Designing a nanobody against bacterial lactoylglutathione lyase

The surface this nanobody covers on bacterial lactoylglutathione lyase combines strands bearing hydrophobic side chains, a short stretch of helix and several largely polar loops.

The target sequence: MKLKFNHIGIACENISEVIVFLESTFNIVSKSKIIYHENHGVDACLLTNDDGTNIELVSGKNIESFVKKKQFLYHSCWEVNNIETAIKNFCDNDAVLISEPKESLLFNNRKVAFLYTSVGILELLESE

The starting nanobody: EVQLVESGGGLVQAGGSLRLSCVASGITLDDDWKAWYRQPPGNERDWVATINYDVTDYADSVKGRFTVSRDNAKNTLYLQMNSLEPEDTATYYCWDLDYAIWGQGTLVTVSS

Every structure and binding outcome here is computed, with no measured affinity behind it. Residues are numbered sequentially along each chain rather than by an antibody scheme. Edits are always to the binder, and each variant is built from and compared with the parent, the best design so far.

Are T to V at position 50 and L to G at position 97 predicted to strengthen or weaken the complex? T50, in CDR2, grazes target I98, while the binder's L97, in CDR3, rests against target Y116.

Result: Neither, so the parent stays. V50 settles against target I98, while G97 hardly reaches target Y116. A gain may offset a loss, but the pair cannot show that.

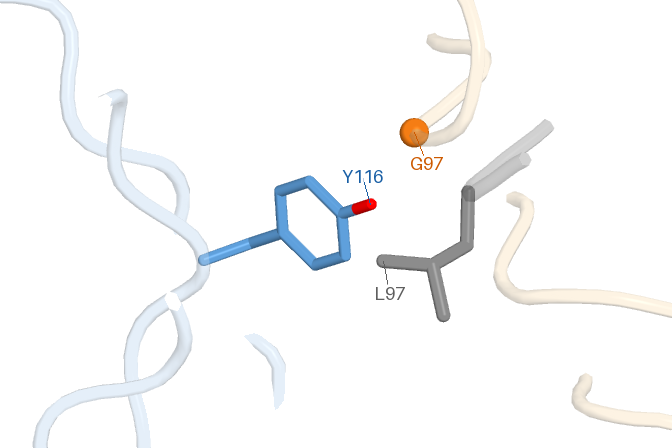
L to G at position 97 beside target Y116, with the old side chain gray, the new one orange and the target blue. Here and below, any dashes link polar atoms that lie close in one sampled model; the text goes by what most predictions agree on, which may be fewer bonds.

How do N to P at position 52 and V to L at position 55 affect predicted binding strength? In CDR2, N52 hydrogen bonds to target N62, which V55 only brushes.

Result: It increases, and both edits carry forward. P52 trades the hydrogen bonds for packing against target N62, and L55 skims the target from E38 to G41. Proline may steady the loop in a useful shape, though neither edit can take sole credit.

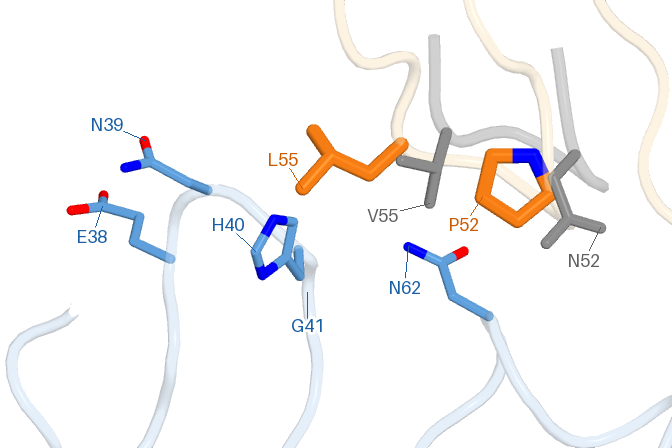
N to P at position 52 and V to L at position 55, with target E38 to G41 and N62.

How does predicted affinity change with T to D at position 50? In this parent, T50 hydrogen bonds to the backbone of target I98.

Result: It falls sharply, and the binder can no longer be placed reliably. A plausible cause is the cost of burying a negative charge beside a hydrophobic side chain.

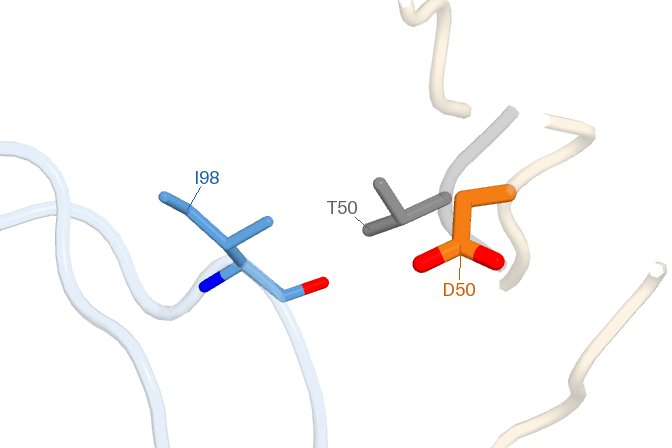
T to D at position 50, with target I98.

With D to H at position 54 and W to Y at position 95, would the modelled binder hold on more firmly? D54, in CDR2, makes a backbone hydrogen bond to target N62, and W95, in CDR3, covers target V96, I98 and Y116.

Result: No, far less firmly, and no trustworthy bound structure emerges. The lost charge, the smaller ring or both could be responsible.

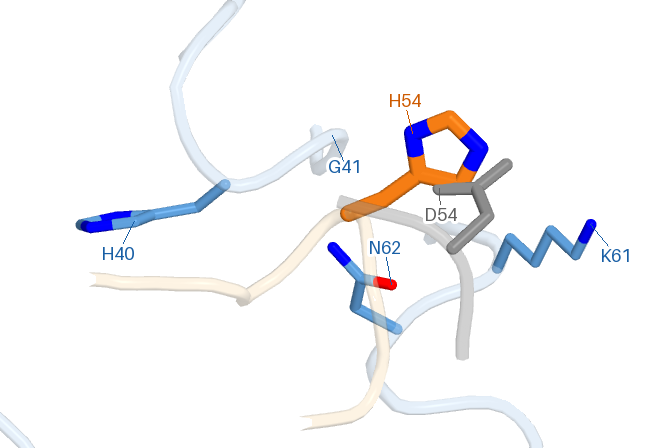
D to H at position 54, with target H40, G41, K61 and N62.

What happens to predicted binding with P to Q at position 52? The proline lies against target N62.

Result: It gets weaker. Q52 keeps that contact and adds a hydrogen bond to the backbone of target N62, but binder W33 loses its own bond there and its contact with target F66. The more flexible glutamine may let neighbouring loops shift.

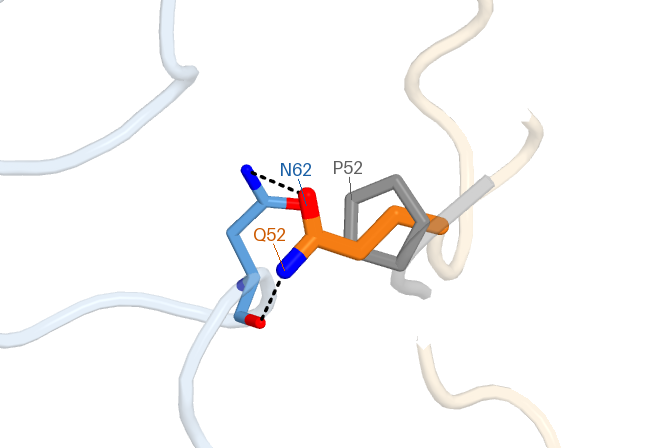
P to Q at position 52, with target N62.

Going by the prediction, would I regret ordering P to G at position 52 with D to F at position 54? Both old residues meet target N62, P52 by packing and D54 through a backbone hydrogen bond.

Result: Probably; predicted binding is much worse, with no dependable model of the complex. Glycine may loosen CDR2, and phenylalanine may suit this polar patch poorly.

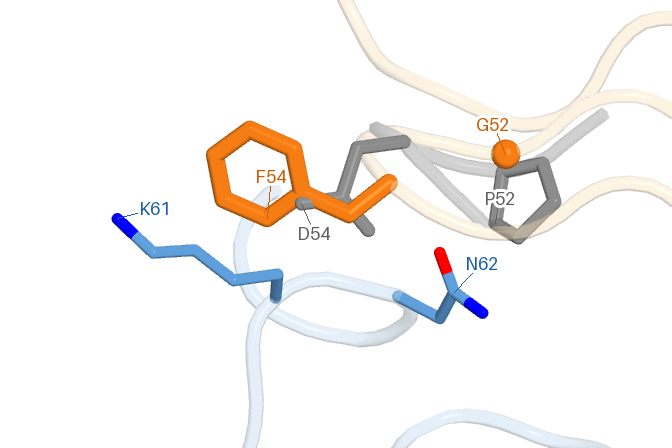
P to G at position 52 and D to F at position 54, with target K61 and N62.

Does L to F at position 55 strengthen or weaken the modelled complex? L55 makes only glancing contact with target E38 to G41 and N62.

Result: It does neither, and leucine stays. F55 leans on target N39 and H40 and makes a backbone hydrogen bond to target N62. The added contacts bring no evident benefit.

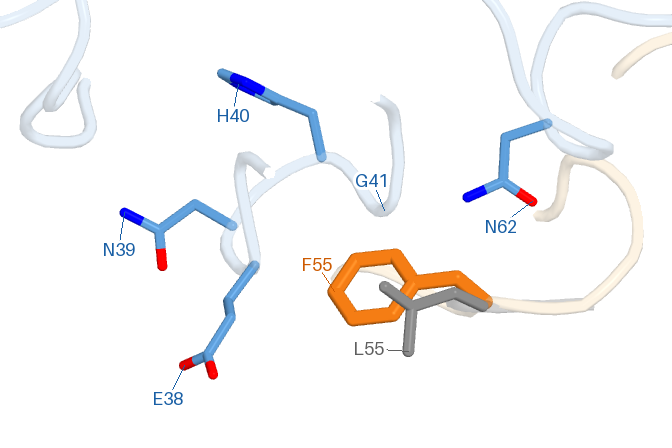
L to F at position 55, with target E38 to G41 and N62.

What does L to M at position 97 do to predicted binding strength? This CDR3 leucine sits against target Y116.

Result: It increases, and M97 joins the parent. Methionine keeps target Y116 and also reaches target F66. Its longer, unbranched side chain probably fits better between the two aromatic rings.

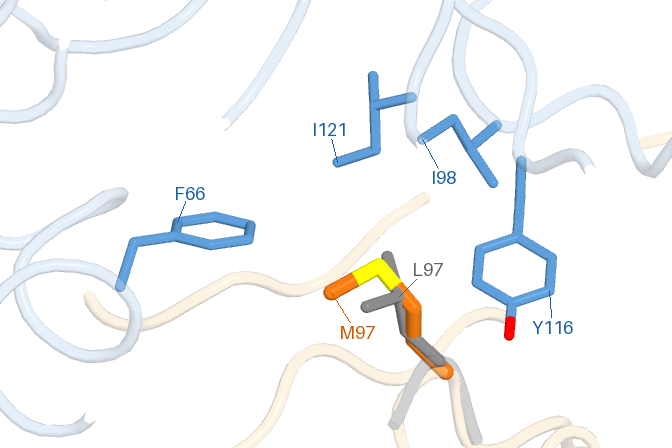
L to M at position 97, with target F66, I98, Y116 and I121.

Where does predicted affinity go with W to M at position 95? The tryptophan spans target V96, I98 and Y116.

Result: It falls. Of those partners, M95 retains only Y116, and binder W47, Y53 and Y58 lose hydrogen bonds to the target. The broad indole ring seems to cover these strands in a way a slender chain cannot.

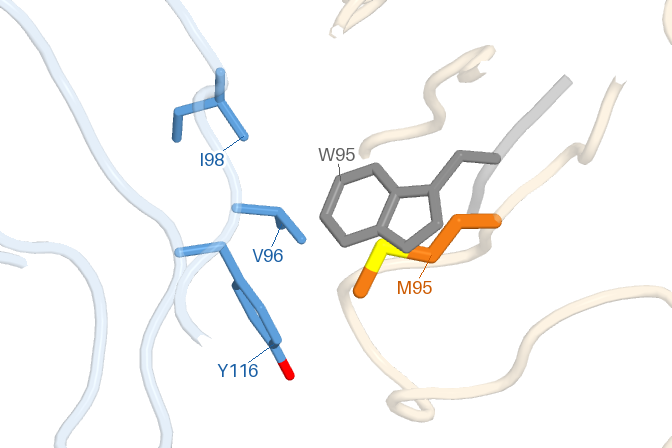
W to M at position 95, with target V96, I98 and Y116.

Would W to A at position 33 and L to T at position 55 be expected to give a firmer hold? W33, in CDR1, touches target F66 and I98 and hydrogen bonds to the backbone of target N62. L55 meets target G41, and its backbone bonds to target N62.

Result: No, a far looser one, with no reliable placement of the binder. Removing the large ring is a likely cause, but the threonine may contribute.

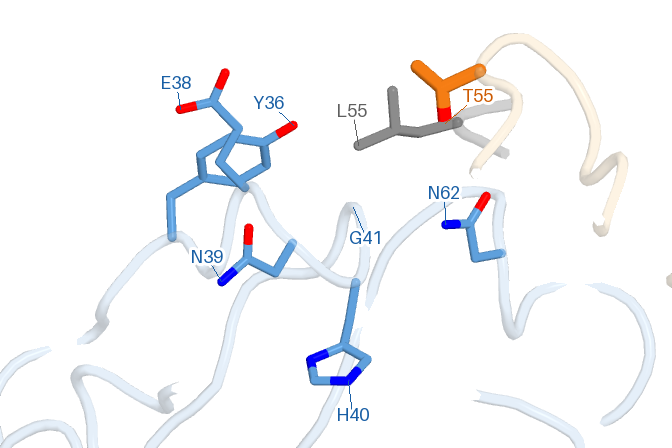
L to T at position 55, with target Y36, E38 to G41 and N62.

What happens to modelled binding with W to Y at position 33 and T to K at position 50? W33 bridges target N62, F66 and I98, and T50 hydrogen bonds to the backbone of that same I98.

Result: It gets much weaker. Y33 touches and hydrogen bonds to target I98 but gives up the other partners. K50 merely brushes target I98 and S99, and binder W47 loses its hold on target L97 and I98. A long, charged lysine may disturb this packing, though the edits are not tested separately.

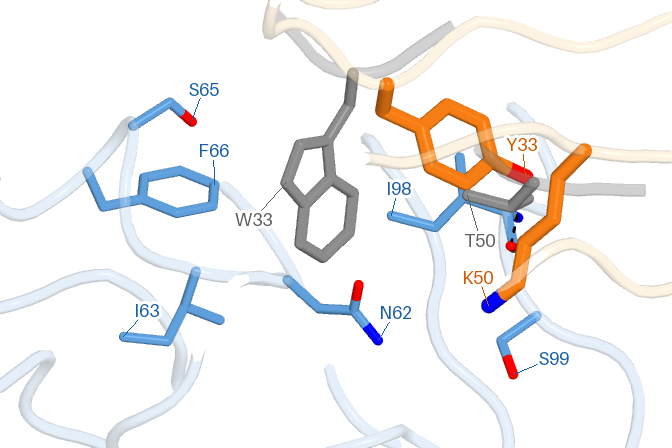
W to Y at position 33 and T to K at position 50, with target N62, F66, I98 and S99.

Are D to G at position 54 and M to I at position 97 edits I would expect to regret? D54's backbone bonds to target N62, and M97 lies against target F66 and Y116.

Result: Probably; predicted binding is far worse. G54 scarcely reaches target K61 and N62, while I97 contacts target Y116 and I121 but misses F66. Either loss could matter.

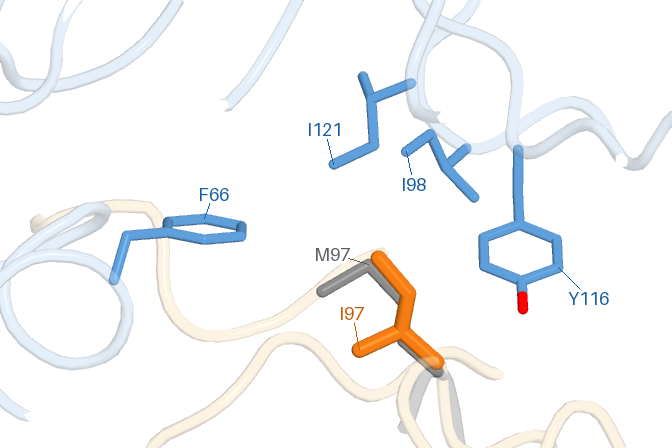
M to I at position 97, with target F66, I98, Y116 and I121.

Do D to E at position 31 and L to V at position 55 strengthen or weaken the predicted complex? D31, in CDR1, forms a salt bridge with target K68. L55 touches target G41 and bonds through its backbone to target N62.

Result: They strengthen it greatly, and both carry forward. E31 makes a backbone hydrogen bond to target K69. V55, the starting residue restored, keeps leucine's contacts and adds target H40, which binder D57 now also touches and hydrogen bonds to. The smaller valine may let CDR2 sit closer, but the gain belongs to the pair.

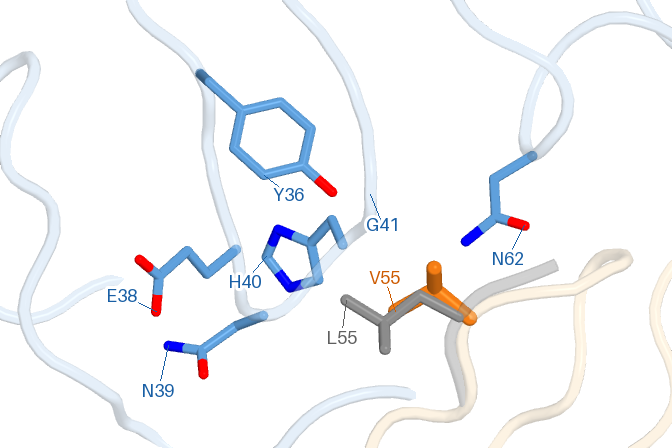
L to V at position 55, with target Y36, E38 to G41 and N62.

How do P to T at position 52 and D to F at position 98 affect computed binding strength? P52 rests on target N62, and D98, in CDR3, forms a salt bridge with target K69.

Result: It decreases steeply. T52 adds a hydrogen bond to target N62, and F98 lies along target S65, F66 and K69. However, the salt bridge goes, as does binder E31's bond to target K69. The new contacts may not repay the lost charge pairing or loop stiffness.

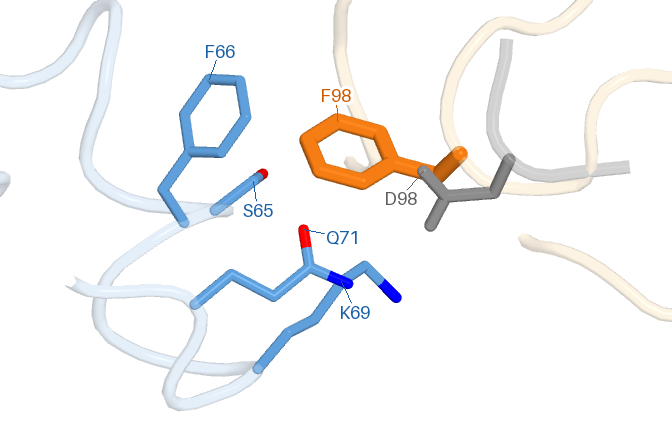
D to F at position 98, with target S65, F66, K69 and Q71.

How does predicted affinity respond to E to S at position 31 and M to I at position 97? E31's backbone bonds to target K69, and M97 now touches target F66, Y116 and I121.

Result: It falls a long way. S31 only grazes target S65, and I97 again misses target F66. Isoleucine may lack the necessary reach, although it is never tried alone.

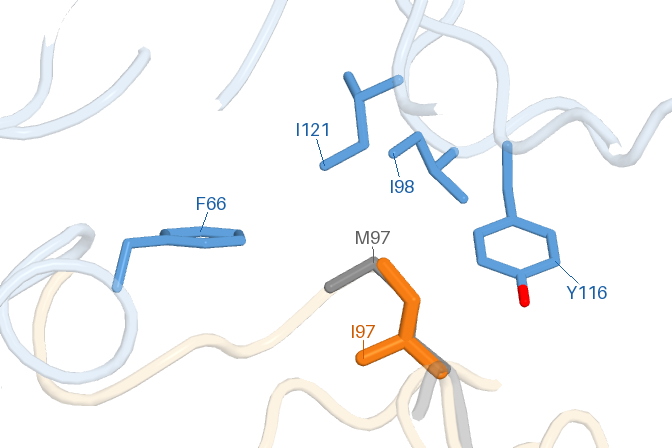
M to I at position 97, with target F66, I98, Y116 and I121.

With V to A at position 55, would the predicted grip be firmer? V55 sits against target H40 and G41, with a backbone hydrogen bond to target N62.

Result: No, less firm. A55 keeps the backbone bond but loses the packing, and binder D57 loses its hydrogen bond to target H40. Alanine appears too small to fill this spot.

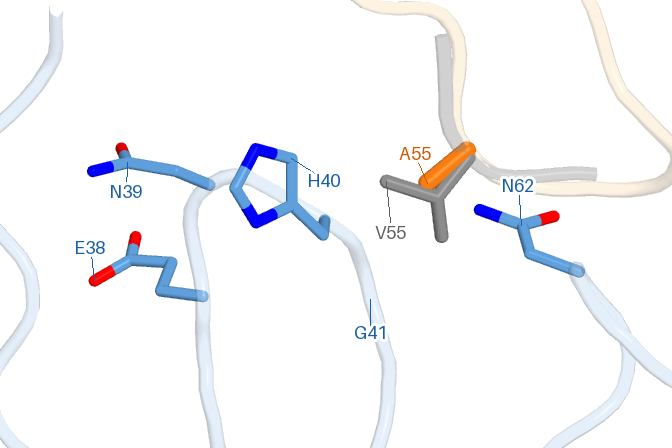
V to A at position 55, with target E38 to G41 and N62.

What happens to predicted binding if we go with D to L at position 54? The aspartate's backbone hydrogen bonds to target N62.

Result: It gets much weaker. L54 keeps that bond and presses against target K61, while binder Y53 loses its bond to target N62 and binder D57 its packing with target H40. Aspartate's charge may matter near target K61, its salt bridge partner in the starting design.

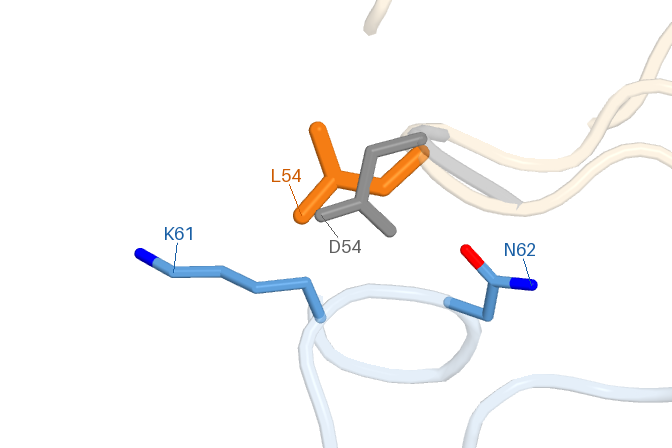
D to L at position 54, with target K61 and N62.

The best design overall: EVQLVESGGGLVQAGGSLRLSCVASGITLDEDWKAWYRQPPGNERDWVATIPYDVTDYADSVKGRFTVSRDNAKNTLYLQMNSLEPEDTATYYCWDMDYAIWGQGTLVTVSS

It differs from the start by D to E at position 31, N to P at position 52 and L to M at position 97. Its predicted binding is far better, and its interface is modelled with confidence.

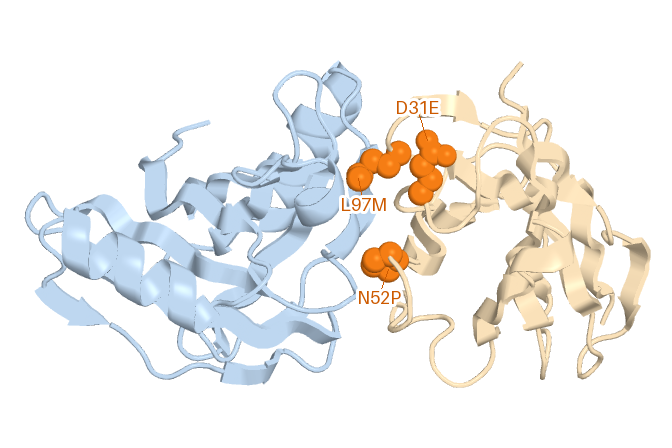
The final complex, with the target pale blue, the binder pale orange and side chains that differ from the start as orange spheres.

For this target, the predictions favor broad hydrophobic side chains over the strands and adjoining helix. Binder W95 covers target V96, I98 and Y116, binder W33 links target F66 and I98, and a flexible methionine at position 97 reaches target F66, Y116 and I121. Framework residues Y37, W47 and W102 also pack here, though no variant tests them.

Around that core, the predictions favor proline at position 52 against target N62, aspartate at 54 near target K61, and a medium hydrophobic residue such as valine at 55 against target H40 and G41. Binder E31 and D98 engage target K69, through the backbone and a salt bridge respectively, but the evidence for both comes from paired edits.

Single edits argue against a negative charge at binder position 50, glutamine at 52, leucine at 54, alanine at 55 and methionine at 95. Paired edits also cast doubt on shrinking W33, on lysine at 50 and on isoleucine at 97.